# Fitting a helical minibinder to a mixed acidic and hydrophobic surface

A site that mixes greasy side chains with carboxylates poses a double problem: a binder must shield the hydrophobic groups from water while leaving each charge solvated or paired. The IIA subunit of a mannose/fructose/sorbose family PTS system presents such a surface, along with a very acidic C-terminal tail.

Target sequence: MINLIVATHGKMSEETVNLTKMVLGESELLDFVTFVPGEGPEDLIEKYNNIISKYDSEGTLFLVDLFGGSPYNAACRVVAETENTDVITGVNVPMLLEVLDAREETNDVSELVQVAKNSGINGIKIFSELFSADAVDDDDDSDELDL

Starting minibinder, 94 residues: GARKLLRKYERLLRKADRAFAKLAKALPGDKDLDRQADFFLDQAESAAGNVKEIVKAGPSPISEGLARFYRHVLKELQVLLRLIVRKYERKARR

Folding the sequences together gives this model.
Amino acid sequence: MINLIVATHGKMSEETVNLTKMVLGESELLDFVTFVPGEGPEDLIEKYNNIISKYDSEGTLFLVDLFGGSPYNAACRVVAETENTDVITGVNVPMLLEVLDAREETNDVSELVQVAKNSGINGIKIFSELFSADAVDDDDDSDELDL
Amino acid sequence: GARKLLRKYERLLRKADRAFAKLAKALPGDKDLDRQADFFLDQAESAAGNVKEIVKAGPSPISEGLARFYRHVLKELQVLLRLIVRKYERKARR
Repeated sequence: MINLIVATHGKMSEETVNLTKMVLGESELLDFVTFVPGEGPEDLIEKYNNIISKYDSEGTLFLVDLFGGSPYNAACRVVAETENTDVITGVNVPMLLEVLDAREETNDVSELVQVAKNSGINGIKIFSELFSADAVDDDDDSDELDL
Repeated sequence: GARKLLRKYERLLRKADRAFAKLAKALPGDKDLDRQADFFLDQAESAAGNVKEIVKAGPSPISEGLARFYRHVLKELQVLLRLIVRKYERKARR
């Protein structure tokens, strides 16, 4: 199973992981890392390595907030030296929910990070676009669940 | 139209009830499953209630726009149901 590390400025990472627990229940190999005033890049790398060393995982996906921020840059340093790892920015709730499910079907981080990107984008909705008469009137039920 | 959409919501609710009942038999007394089922059903029933109001309001540019919007809400609820059901099906196989 691929390990998931959500890392953000402040406590956003903690609250985002807590939200996934509300929606899907508890999940294994899902950790959060905060980054608060007084901490530097080496504090982040230490936190990342401590989490990675705890688990016999198939790989690691970092989900971070800002492109070019300290959580991102620290994760990139770990990824550069570690097989089957990657970093994605702009972490959001739709991204995490789909990744939590999809990691059960793949041990390849390069596949999982594409799921994260697609679901993170597709989960963002603008009401006026969905309301508009110019939107495709899709009365198709091909997406119905086979339960 | 909005009436067809309401029938799709009603079918979703029936499928969810059946899926959660089956999972409850496989995971007797699982409080996490019960919470996730309640969470899903609360969200789906709220959306279905809004669609019922769209049907009552009758055809208008506003009601048609809301129906288009609620087709997307239905798709997101279908995804959420799949994620929950798959998670607890895996738990039941352990």

Everything said here about structure and binding comes from computational prediction rather than measurement.

The binder's first helix lies by the target's tail, and its second meets target Val23 and Leu24. Its third runs from target Phe127, Leu130 and Phe131 to target Asp101 and Glu105. Mutations are always in the binder, and each mutant is compared with its parent, the best design so far.

## 1. Glu76Asp and Gln78Glu

With Glu76Asp and Gln78Glu, the mutant is expected to bind about as well as the parent, which is retained. On the third helix, the shorter Asp76 still forms a salt bridge with target Lys125, and Glu78 rests against target Leu145 as glutamine did. Binder Lys75 loses its salt bridge to target Asp143, with no evident net cost.

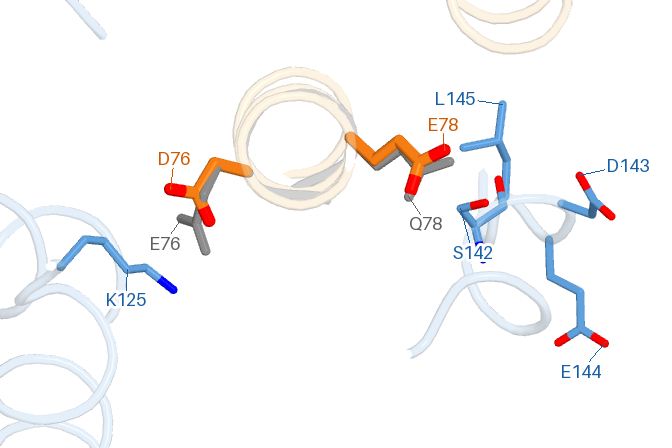
Glu76Asp and Gln78Glu, with old side chains in gray, new ones in orange, and target residues including Lys125 and Leu145 in blue. The close-ups each come from a single predicted structure, whose polar contacts are dashed; the text counts only contacts that most of the models share.

## 2. Leu66Lys and Lys87Gln

Leu66Lys with Lys87Gln is expected to give a much weaker binder. Early in the third helix, Leu66 lies against target Phe127 and Phe131, whereas lysine keeps only Phe131. Near the other end, Lys87 touches target Leu24 and hydrogen-bonds to the target backbone from Leu24 to Glu26, while glutamine reaches only Glu26. Either a charge beside aromatic rings or a looser hold on the backbone could be responsible.

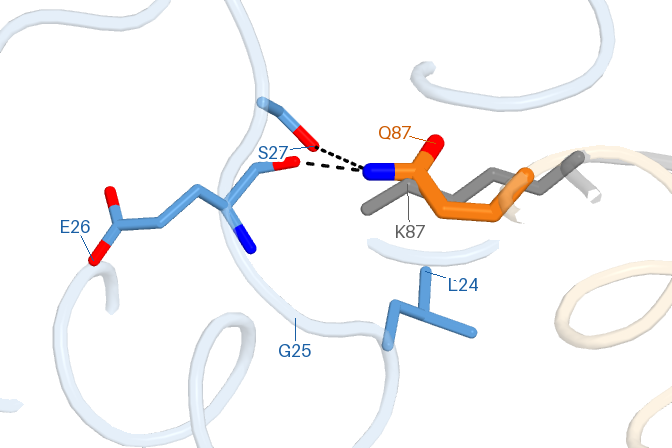
Lys87Gln beside target Leu24, Gly25, Glu26 and Ser27.

## 3. Gly65Met and Arg90His

A far weaker binder is predicted from Gly65Met and Arg90His. In the parent, Gly65 grazes target Leu130 and Phe131, and Arg90 forms salt bridges with target Asp101 and Glu105. The mutant cannot be placed reliably on the target, so crowding by methionine and the loss of arginine's charge are only possible explanations.

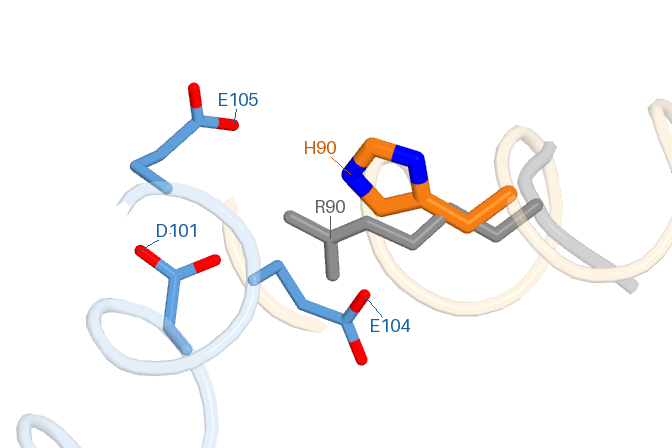
Arg90His with target Asp101, Glu104 and Glu105.

## 4. Arg68Ile and Lys87Leu

The mutant carrying Arg68Ile and Lys87Leu is expected to bind much more weakly. The parent's Arg68 hydrogen-bonds to the backbone of target Phe131 and Ser132, much as binder Lys87 does around target Gly25. Hydrocarbon side chains cannot donate such bonds, which may explain the result, although the mutant's binding position is too uncertain to tell.

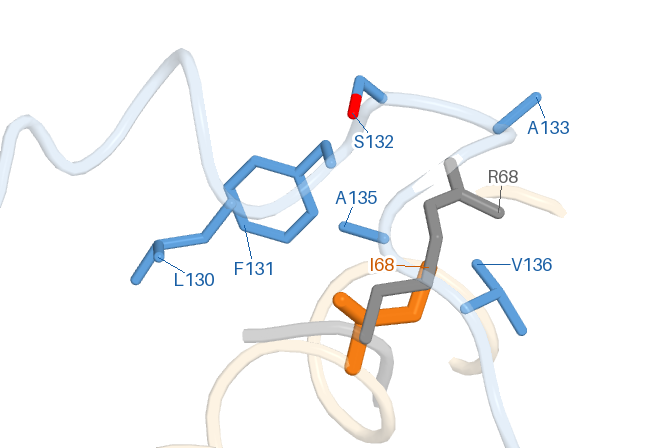
Arg68Ile near target Leu130, Phe131, Ser132 and Ala133.

## 5. Lys75Asn and Arg90Pro

Together, Lys75Asn and Arg90Pro are expected to make a far weaker binder. They remove positive charges that pair with target Asp143 and with target Asp101 and Glu105, respectively. Proline also lacks the backbone NH that a helix uses for hydrogen bonding, so it may fray the third helix. No trustworthy model of the complex emerges to separate these effects.

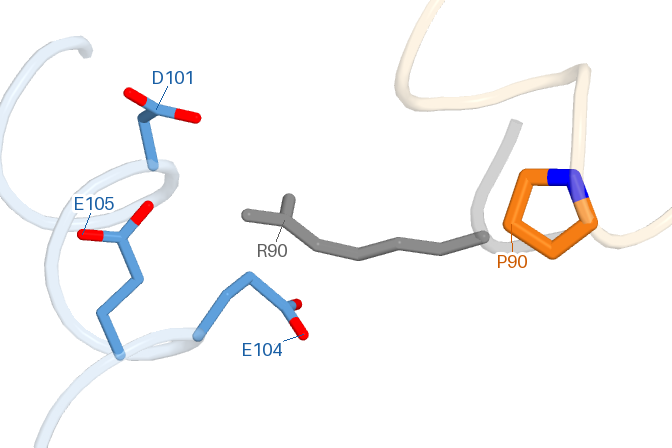
Arg90Pro with target Asp101, Glu104 and Glu105.

## 6. Gln36His and Arg68Ala

Predicted binding is much weaker with Gln36His and Arg68Ala. On the second helix, Gln36 contacts target Leu24, while histidine spreads across target Lys21 to Gly25. Ala68, however, gives up arginine's backbone hydrogen bonds and only brushes target Leu130, and binder Arg71 and Lys75 lose salt bridges to the tail. Wider contact in one place does not guarantee a better design.

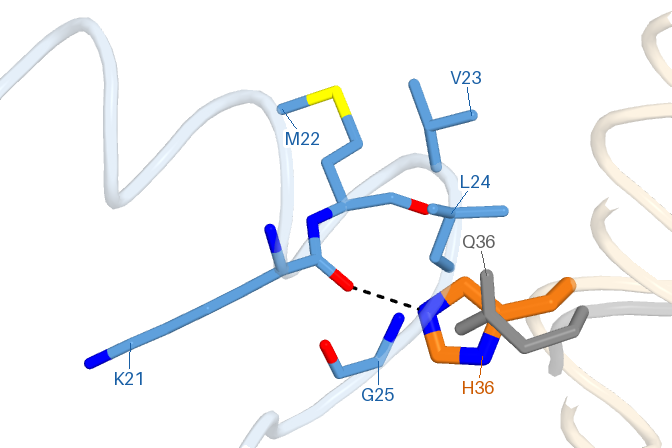
Gln36His beside target Lys21 through Gly25.

## 7. Leu66Phe and Gln78Val

Leu66Phe and Gln78Val leave expected binding essentially unchanged, so the starting design remains the parent. Phe66 meets target Phe127 and Phe131 just as leucine does, and Val78 keeps the contact with target Leu145. Both positions appear to accept a different side chain when the hydrophobic contacts survive.

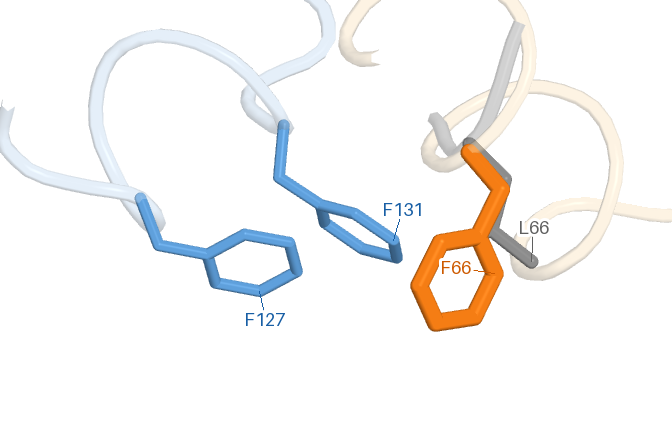
Leu66Phe with target Phe127 and Phe131.

## 8. Gln78Met and Val79Lys

The combination of Gln78Met and Val79Lys is expected to produce a stronger binder. Midway along the third helix, Val79 hardly reaches target Glu98, but the longer, positive lysine forms a salt bridge with it. Met78 preserves the contact with target Leu145. The new charge pair is a plausible reason for the gain, though neither mutation is tested alone. Both are carried forward in the new parent.

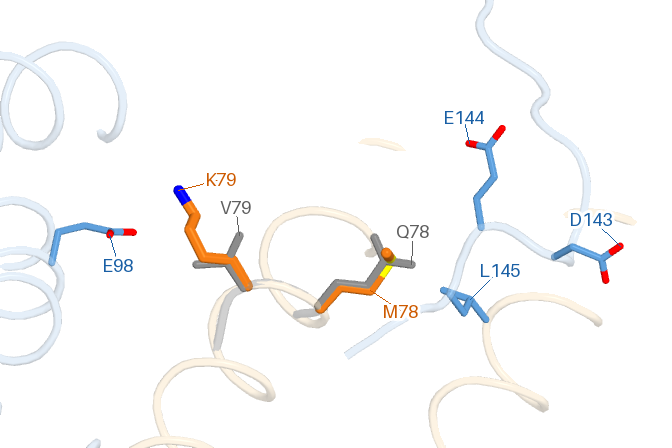
Gln78Met and Val79Lys with target Glu98, Asp143, Glu144 and Leu145.

## 9. Phe39Val and His72Arg

A weaker binder is expected from Phe39Val and His72Arg. On the second helix, Phe39 covers target Met22 and Val23, whereas the small valine scarcely meets Met22. Arg72 keeps histidine's contact with target Leu130 but brings a positive charge close to target Lys125. Lost hydrophobic cover and charge repulsion may both contribute.

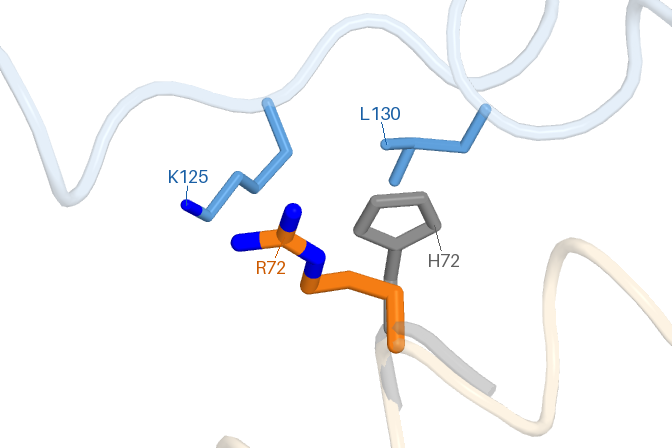
His72Arg near target Lys125 and Leu130.

## 10. Phe39Met and Gly65Ile

Phe39Met plus Gly65Ile is predicted to be a much weaker binder. Met39 keeps target Met22 but lets go of Val23. Ile65 presses on target Phe131, which glycine only skimmed, and binder Leu66 loses its contact with that ring. The added bulk may displace a neighbor from a surface it already covered.

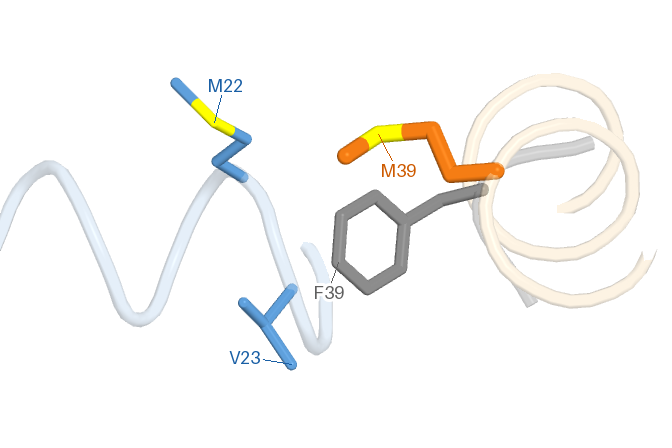
Phe39Met with target Met22 and Val23.

## 11. Ile84Val and Arg90His

With Ile84Val and Arg90His, binding is expected to weaken. Binder residue 84 stays at the fringe of target Val23 and Leu24 in either form. His90 still touches target Glu104 but loses the salt bridges to target Asp101 and Glu105. That is the more visible change, and it fits histidine being shorter than arginine and mostly uncharged at neutral pH, but a cost from Val84 cannot be excluded.

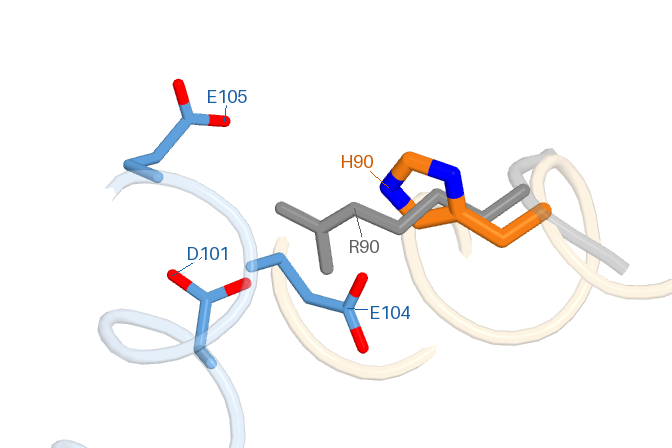
Arg90His beside target Asp101, Glu104 and Glu105.

## 12. Lys8Ile and Phe69Met

Lys8Ile and Phe69Met yield what is expected to be a far weaker binder. On the first helix, Lys8 hydrogen-bonds to the backbone of target Asp140, while isoleucine makes only glancing contact with the tail. On the third, Met69 touches target Phe127 and Leu130 as phenylalanine does. A flexible chain may fit there less well than a flat ring, but the contacts alone do not explain so large a drop.

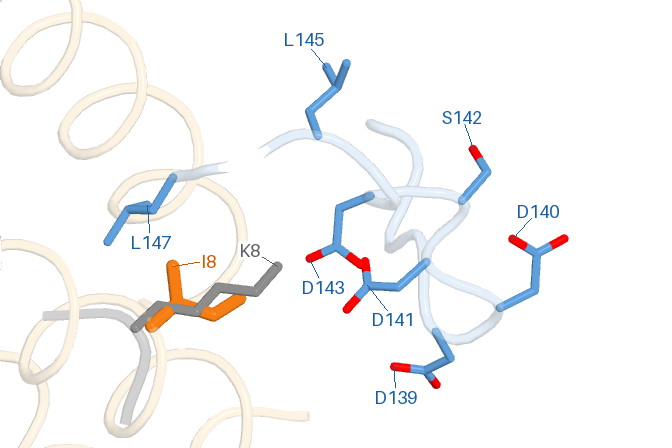
Lys8Ile with target Asp139 through Asp143, Leu145 and Leu147.

## 13. Leu12Val and Phe69His

Much weaker binding is also predicted for Leu12Val with Phe69His. Leu12 has only a marginal contact with target Leu145, and valine has no lasting one. His69 remains against target Phe127 and Leu130, so the contacts say little about the cause. One inference is that a polar ring is a poor match for this greasy patch.

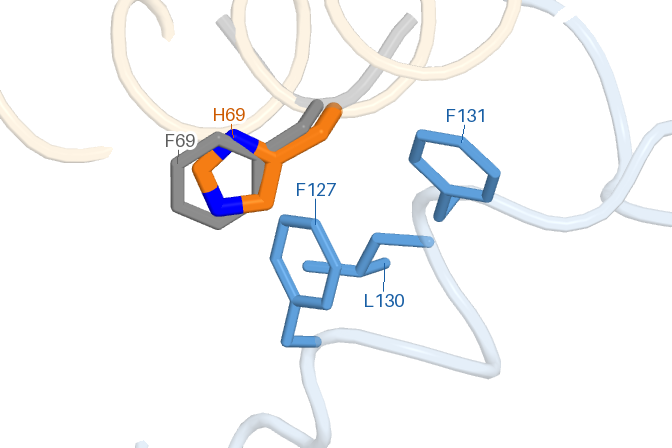
Phe69His with target Phe127, Leu130 and Phe131.

## 14. Leu83Gln and Arg90Gln

The Leu83Gln and Arg90Gln mutant is expected to be a weaker binder. Leu83 sits against target Leu97 and Asp101. Glutamine there touches target Leu24 and Asp101 and hydrogen-bonds to the backbone of target Leu97. Gln90 loses arginine's salt bridges and hardly reaches target Glu104, and binder Glu76 loses its pairing with target Lys125. The added hydrogen bond apparently does not repay these losses.

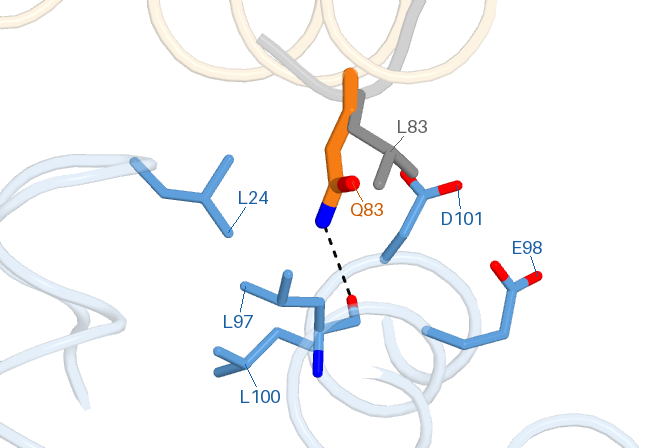
Leu83Gln among target Leu24, Leu97, Glu98, Leu100 and Asp101.

## 15. Arg35Gln and Gln36Gly

Arg35Gln and Gln36Gly are expected to make a much stronger binder. On the second helix, Arg35 has no stable partner on the target, whereas Gln35 hydrogen-bonds to the backbone of target Lys21 and lies against target Met22. Gly36 gives up glutamine's contacts with target Leu24 and Gly25. Binder Asp32 now touches target Gly25 and bonds to the backbone of target Glu26, while binder Lys87 loses its bonds to target Gly25 and Ser27.

Removing a side chain may let the helix settle differently against this loop, though the credit cannot be divided between the mutations. This mutant becomes the parent.

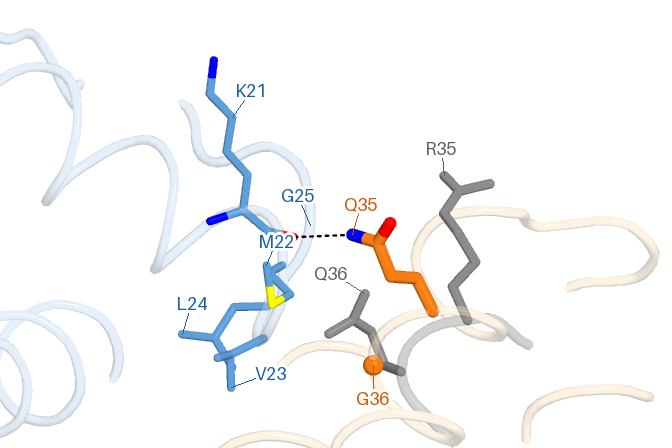
Arg35Gln and Gln36Gly beside target Lys21 through Gly25.

## 16. Phe69Lys and Lys79Ser

Expected binding is far weaker after Phe69Lys and Lys79Ser. Lys69 still lies on target Phe127 and Leu130 and even hydrogen-bonds to their backbone, but binder Leu66 loses target Phe131 and binder Arg68 loses its backbone bonds. The short Ser79 forfeits the salt bridge to target Glu98. The pair probably suffers from adding a charge at a hydrophobic patch while removing one that had a partner.

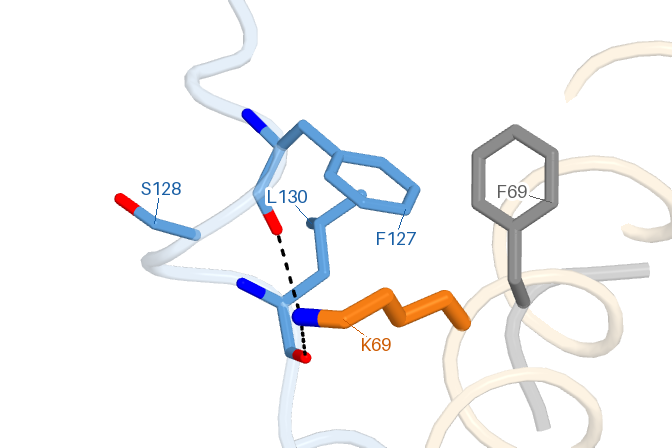
Phe69Lys with target Phe127, Ser128 and Leu130.

## 17. Leu66Val and Phe69Ile

Leu66Val with Phe69Ile is expected to be a weaker binder than the parent. Val66 loses target Phe127 and only grazes Phe131, while Ile69 keeps target Phe127 and Leu130 and adds Phe131. Binder Glu76 also parts from target Lys125. Both new side chains are hydrophobic, which suggests that size and shape matter too, and their beta branching is less favorable in a helix.

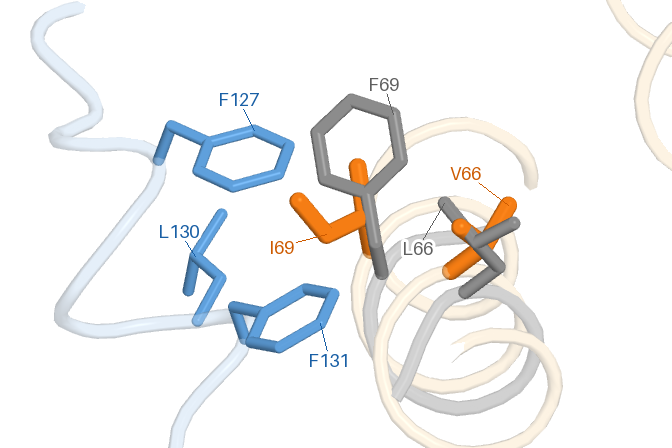
Leu66Val and Phe69Ile with target Phe127, Leu130 and Phe131.

## 18. Tyr88Lys and Arg90Tyr

For Tyr88Lys and Arg90Tyr, the prediction is a much weaker binder. Late in the third helix, Tyr88 rests on target Leu24 and hydrogen-bonds to the backbone of target Leu24 and Gly25, whereas lysine finds no lasting contact. Tyr90 touches target Glu104 and hydrogen-bonds to Glu105, but forms no salt bridge. Binder Asp32 and Gln35 also lose their backbone bonds, so the disturbance seems to spread to the second helix.

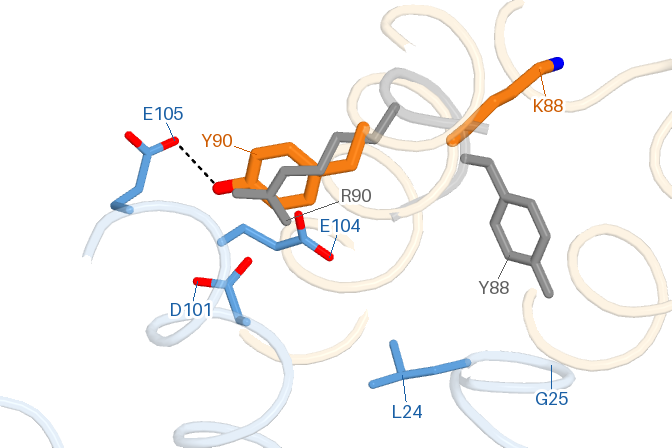
Tyr88Lys and Arg90Tyr with target Leu24, Gly25, Asp101, Glu104 and Glu105.

## What the target asks of a binder

The best design is mutant 15, which carries Arg35Gln, Gln36Gly, Gln78Met and Val79Lys. It is expected to be a much stronger binder than the starting design, and its interface is modelled with confidence.

Final sequence: GARKLLRKYERLLRKADRAFAKLAKALPGDKDLDQGADFFLDQAESAAGNVKEIVKAGPSPISEGLARFYRHVLKELMKLLRLIVRKYERKARR

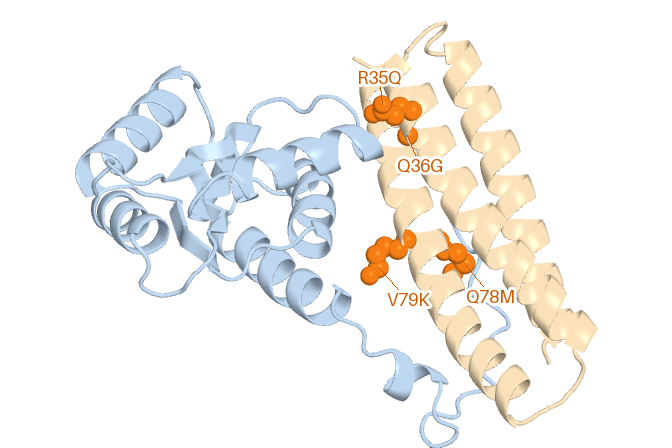
The whole final complex, with the target in pale blue, the binder in pale orange and the side chains that differ from the start as orange spheres.

Because every mutant changes two residues, preferences at single positions are inferences. Against target Phe127, Leu130 and Phe131, the predictions favor large hydrophobic side chains: leucine or phenylalanine at binder position 66 and phenylalanine at 69. Beside them they favor a small Gly65, and Arg68 to bond to the target backbone.

Along the target's acidic helix, they favor long positive side chains, with binder Lys79 facing target Glu98 and binder Arg90 joining Arg86 at target Asp101 and Glu105. Binder Leu83 supplies hydrophobic contact between them. Around target Lys21 to Glu26, they favor binder Gln35 paired with Gly36, the ring of Phe39, and hydrogen bonds to the target backbone from binder Lys87 and Tyr88. Binder position 78, against target Leu145, appears tolerant.

The predictions disfavor charged, polar or beta-branched replacements at binder positions 66 and 69, bulk at 65, and neutral residues at 90. Even on this acidic target, they favor positive charge only where it has a partner, and not at binder position 72, next to target Lys125.